How can a small protein hold a surface where greasy and charged side chains lie side by side? This site on 5-formyltetrahydrofolate cyclo-ligase from Hyphomicrobiales sets a partly hydrophobic helix among acidic and basic residues, so a binder must cover nonpolar atoms without stranding charges. Structures and binding effects here are a model's predictions, presumably sensible but not measured.

Target sequence: MSLADEKNALRKRALAARDALSMEGRIESSVALVSIAAANIEIEPGQIVAGYHPIRSELDPRPLMAELATLGARLCLPVVMGETSMEFRDLVRGAPMVASGFGTIGPDDDAQVVDPDHILLPLSAFDRQGNRLGYGAGFYDRAIAALEGRGMKTRLWGLSFAVQEADNVPRGEHDRVLHGIATETEWIPVSP

The 64-residue starting binder, the first baseline: MEELRKLMKDLSEKEKRIVENLYNYLMNEYGDVYGKFDKSSKSWEKLVERILARYIQRVKRRRR

Here is the predicted structure of the unmutated complex.
């Protein structure tokens, strides 16, 4: 009926499908995704890639993040800065990690704030047109808008298990479209 | 690891590097956010070897 009701119903179905994957299967898929994503996410040495710390049954981006770092990427993680805002902080080996709200962890206040060139996005569902469904709070969409407002041309990459694909993801006016999606079985480019 | 080396011999140097990086990550750095694995156990090592053997097979299959 409403856009919000459609999004909630899809989110519930897609998250249930993700939760049904076995732990071994999620680890295997997160590993299998690495060569698929690394072959298609073209990193110039020194570019900054925002990953995420996986929570619940999310696809684990950390094996991919490690590979991108060996290709010369600098890494960062999102940190929630209040009820509506999020910034990205440099991820340096050995530096302290603290709770950043909403079940995530990230670098502490001493870490440098950076603007990523690439963002690896967690999602609940996606379609082949690059539409994605997050968890409903809009943090990524607002952070991306802020980056664009500063002149960044940030590339947006969805990381997902294949089972989270939907035929059509309902899209709101302010929802950002992905540039591509990696699953454990394929790379899905999104035409501009 | 010896069985993995046999499977890896036909991989390119780039592909070998990726497998080695994945092995190191899974054995030494993987943080348990999904469950309670005992990473010092033989069952974890066998799981890692199984996962990487399947990864290598997927890489070889995509060449066709």

What happens when the binder's helix 3 receives Leu47 to Met and Tyr55 to Phe? Predicted affinity is higher, and the pair enters the baseline. Met47 lies against the target's Glu24, as leucine did. Phe55 gives up a hydrogen bond to the target's Ser35 but still covers Val31, Ala32 and Ser35. The hydroxyl thus seems dispensable, though either substitution could supply the gain.

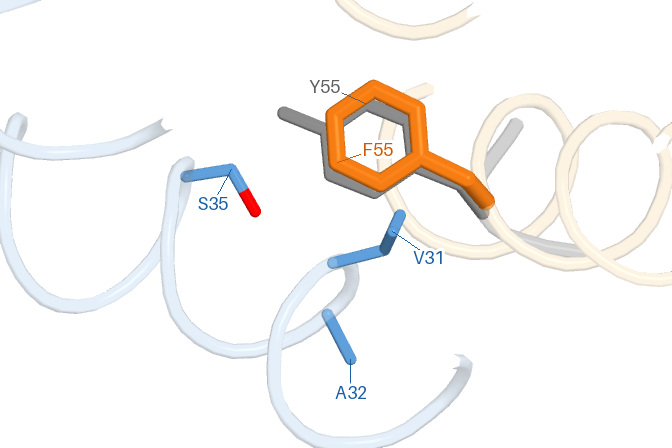
Tyr55 to Phe beside the target's Val31, Ala32 and Ser35, with the old side chain gray, the new one orange and target residues blue. Only one of the repeated predictions is pictured each time, with dashes for its possible hydrogen bonds; the discussion ignores those that don't recur across predictions.

How does the same helix take Arg54 to Gln with Val59 to Ser? Computed binding goes down, so the baseline stands. Neutral glutamine cannot keep arginine's salt bridge to the target's Glu28, while position 59 loses only a glancing touch on the target's Ser35. The missing charge is the likelier cause.

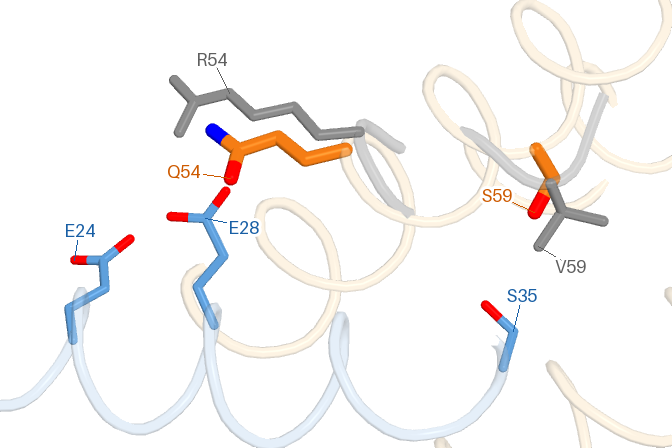
Arg54 to Gln and Val59 to Ser, with the target's Glu24, Glu28 and Ser35.

What about Lys36 to Ala in the binder's loop, together with Met47 to Leu? This round is predicted to be harmful and is dropped. Position 36 has no lasting target contact either way, and Leu47 still meets the target's Glu24. The binder's Ile51 loses that glutamate and its Tyr34 loses the target's Ser57, but neither shift can be assigned to one substitution.

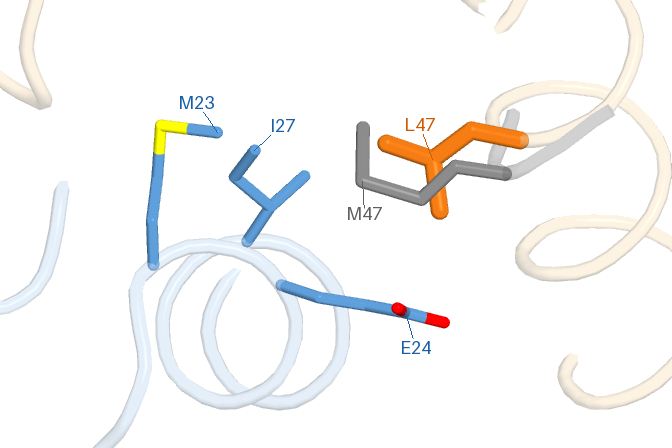
Met47 to Leu near the target's Met23, Glu24 and Ile27.

Suppose helix 3 carries Arg54 to Lys and Arg58 to Lys? The exchange is predicted to be harmless, and the baseline stays. Lys54 preserves the salt bridge to the target's Glu28, suggesting that positive charge is what counts there. Lys58 only brushes the target's Ala32 and Glu184, where arginine had packing and a backbone hydrogen bond, respectively.

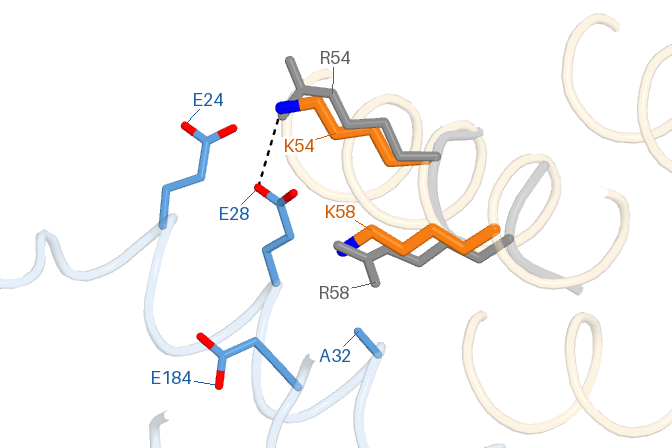
Arg54 to Lys and Arg58 to Lys, with the target's Glu24, Glu28, Ala32 and Glu184.

What follows from Ile18 to Pro and Tyr25 to His in helix 2? Predicted affinity is far lower, and both are discarded. Ile18 had rested on the target's Glu67, while Tyr25 had hydrogen-bonded to its Asp60 and Arg62 and covered Pro63. The variant cannot be placed reliably, so its contacts are unknown. Proline may disrupt the helix, although histidine could share the blame.

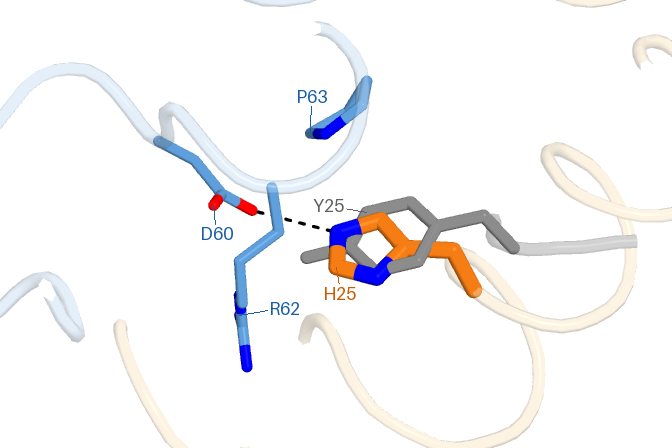
Tyr25 to His beside the target's Asp60, Arg62 and Pro63.

What does Leu26 to Glu do alone in helix 2? Computed binding goes down sharply, and leucine stays. Both side chains only graze the target's Ile27 and Val31, with glutamate also brushing Pro63, so contacts explain little. The probable cost is a charge in nonpolar surroundings, poorly compensated for the water it sheds.

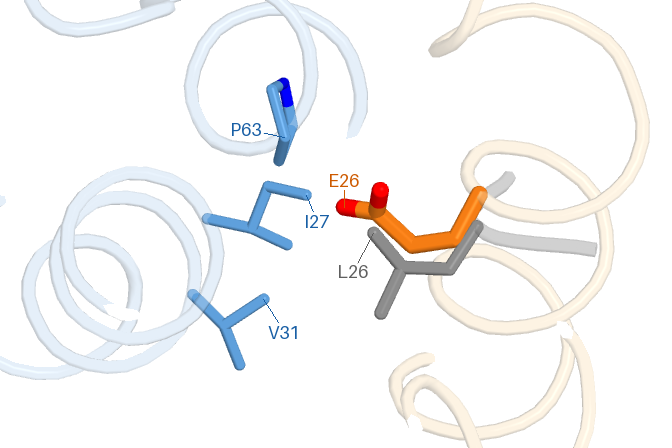
Leu26 to Glu near the target's Ile27, Val31 and Pro63.

Where does Arg58 to His lead? Predicted affinity is about unchanged, and arginine is retained. Histidine abandons both the target's Ala32 and the backbone of its Glu184. As with lysine earlier, losing these helix 3 contacts appears to cost little.

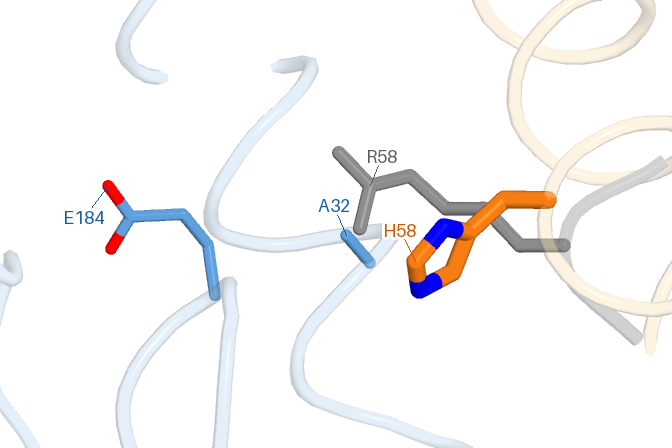
Arg58 to His, with the target's Ala32 and Glu184.

How do Tyr25 to Leu in helix 2 and Val33 to Glu in the loop fare? Together they are predicted to be harmless, leaving the baseline as it is. Leu25 keeps the target's Pro63 but loses the hydrogen bonds to Asp60 and Arg62, and Glu33 leaves the target's Pro54. The binder's Tyr30 now hydrogen-bonds to that same Asp60, perhaps compensating.

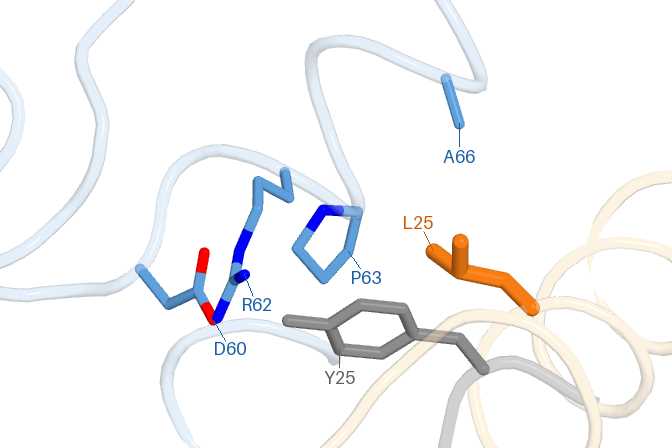
Tyr25 to Leu near the target's Asp60, Arg62, Pro63 and Ala66.

What comes of Ile18 to Met in helix 2 with Gly31 to Asp in the loop? Computed binding goes up, and both are carried forward. Met18 keeps the target's Glu67 and also reaches Ser35. Asp31 forms a salt bridge with the target's Arg62, where glycine offered no contact. Longer reach and charge pairing are both plausible contributors.

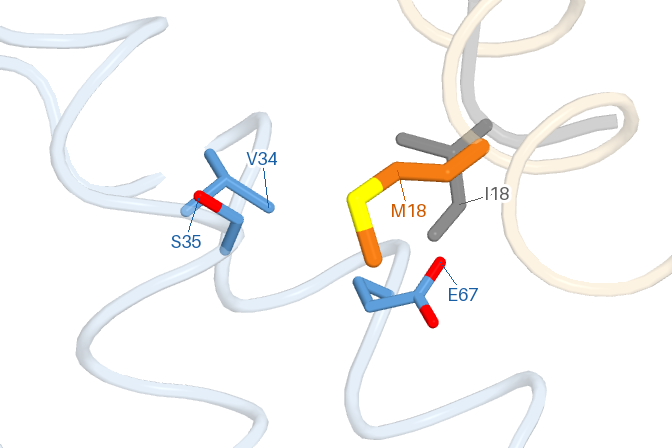
Ile18 to Met beside the target's Val34, Ser35 and Glu67.

What if Leu26 to Ala in helix 2 accompanies Ile51 to Leu in helix 3? The pair is predicted to be very harmful and is set aside. Leu26 had packed against the target's Val31, and Ile51 against its Ile27, Glu28 and Val31. No trustworthy arrangement emerges afterward. Shrinking one side chain and reshaping the other may spoil their shared fit around that valine.

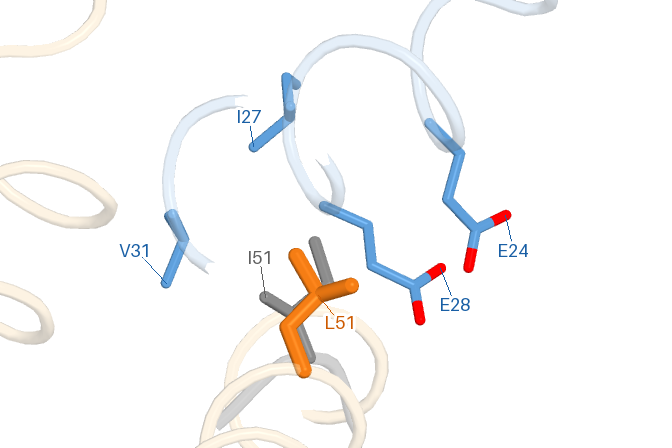
Ile51 to Leu, with the target's Glu24, Ile27, Glu28 and Val31.

How does the loop respond to Tyr30 to Met? Predicted affinity is higher, and methionine joins the baseline. Like the ring it replaces, it lies on the target's Ile27, while the binder's Tyr34 gains packing on the target's Asp60 and loses Met23. A flexible, unbranched chain may let the loop settle more comfortably.

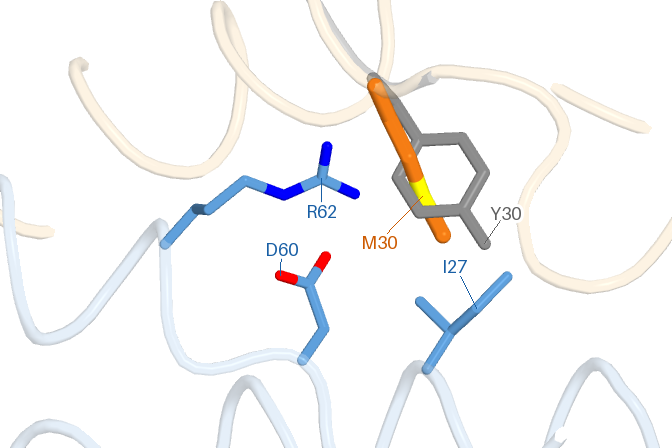
Tyr30 to Met near the target's Ile27, Asp60 and Arg62.

And what of Met30 to Ile? Computed binding goes down, so methionine remains. Isoleucine still meets the target's Ile27, but the binder's Tyr34 slips off the target's Ser57 and Glu58 and takes over Met23 from the binder's Phe37. Branching near the backbone may displace the loop, which suggests that shape matters as well as greasiness.

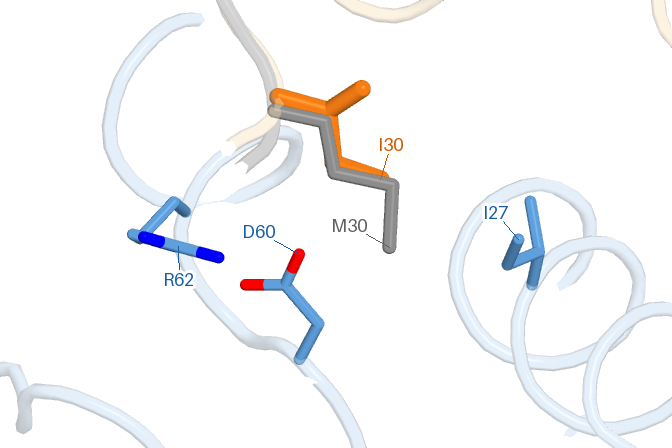
Met30 to Ile near the target's Ile27, Asp60 and Arg62.

What results from Val33 to Ala in the loop and Phe55 to Ile in helix 3? Predicted affinity is much lower, and neither is kept. Valine's packing on the target's Pro54 and Ile55 dwindles to faint touches. The binder's new Ile55 holds the target's Val31 and Ala32 but misses Ser35. Since position 33 gave up its contact earlier without a net penalty, the lost ring is the stronger suspect, though unproven.

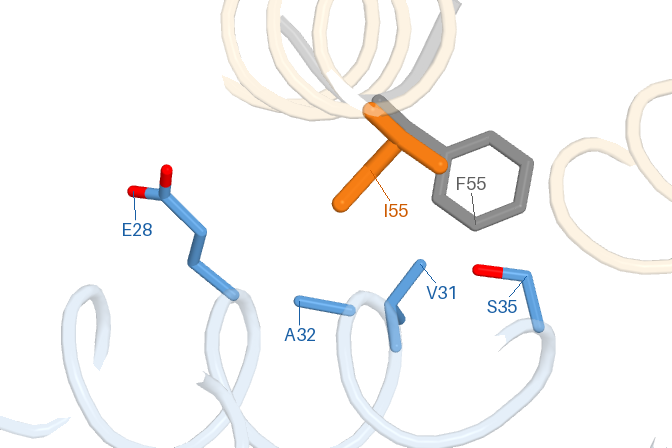
Phe55 to Ile beside the target's Glu28, Val31, Ala32 and Ser35.

How does Tyr25 to Leu behave alongside Val59 to Leu in helix 3? This combination is predicted to be harmful, and the baseline holds. Position 59 still just skims the target's Ser35, and Leu25 again keeps only the target's Pro63. The binder's Met30 leaves the target's Ile27, and the binder's Asp32 replaces Asp31 in pairing with the target's Arg62. Unlike Tyr30 earlier, Met30 cannot replace the hydrogen bond to the target's Asp60, which may explain the difference.

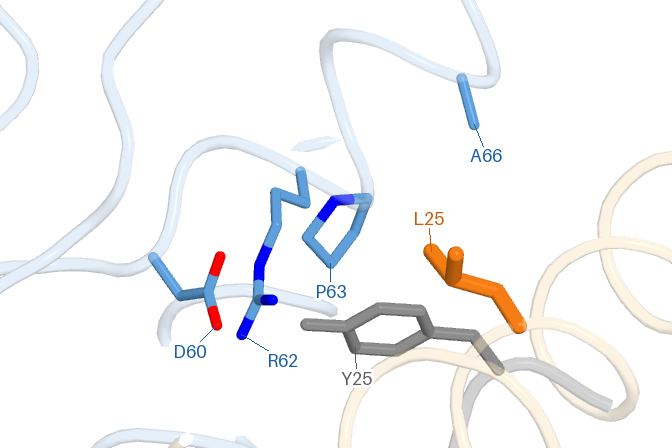
Tyr25 to Leu, with the target's Asp60, Arg62, Pro63 and Ala66.

What do Asp31 to Gly and Gly35 to Val do in the loop? Computed binding goes down steeply, and both are rejected. The salt bridge to the target's Arg62 disappears, and Val35 adds no stable contact. The binder's Val33 also loses the target's Pro54 and Ile55, and its Tyr34 loses the target's Arg26. Valine may strain a turn that suits glycine, compounding the lost charge.

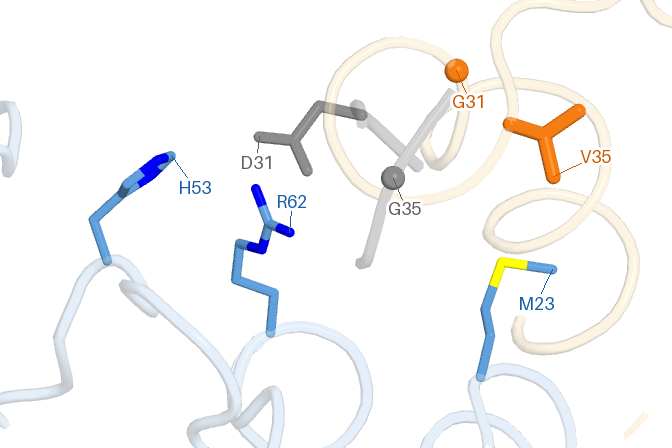
Asp31 to Gly and Gly35 to Val, with the target's Met23, His53 and Arg62.

The best design is the baseline holding Met18, Met30, Asp31, Met47 and Phe55. Its interface is confidently modelled, and its predicted affinity is far higher than at the start.

Final sequence: MEELRKLMKDLSEKEKRMVENLYNYLMNEMDDVYGKFDKSSKSWEKMVERILARFIQRVKRRRR

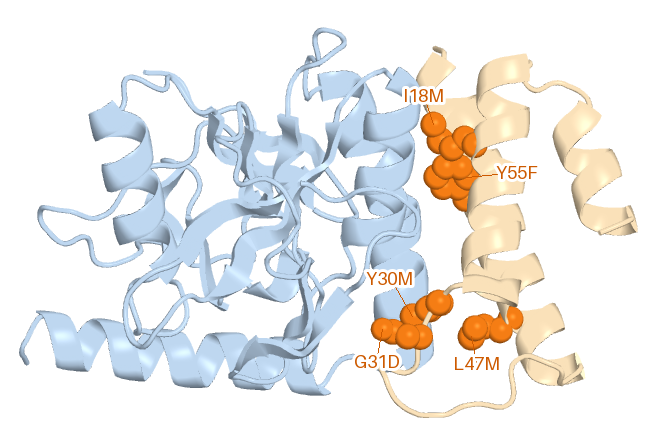
The final complex, with the target pale blue, the binder pale orange and the side chains that differ from the start as orange spheres.

For this target, the predictions favor nonpolar cover for its Ile27, Val31 and Ala32, supplied by the binder's Leu26, Met30, Ile51 and Phe55, with Leu22 and Trp44 alongside and methionines at 18 and 47. Around that center they favor positive side chains at binder positions 50 and 54, facing the target's Glu24 and Glu28, and an acid at 31, facing its Arg62. The binder's Tyr25 and Tyr34 supply hydrogen bonds around the target's Asp60, while binder position 58 is tolerant. In the binder, the predictions argue against glutamate at 26 and isoleucine at 30. Less certainly, because these came in pairs, they also discourage proline in helix 2, a neutral residue at 54, smaller side chains at 26 or 55, and replacing Gly35.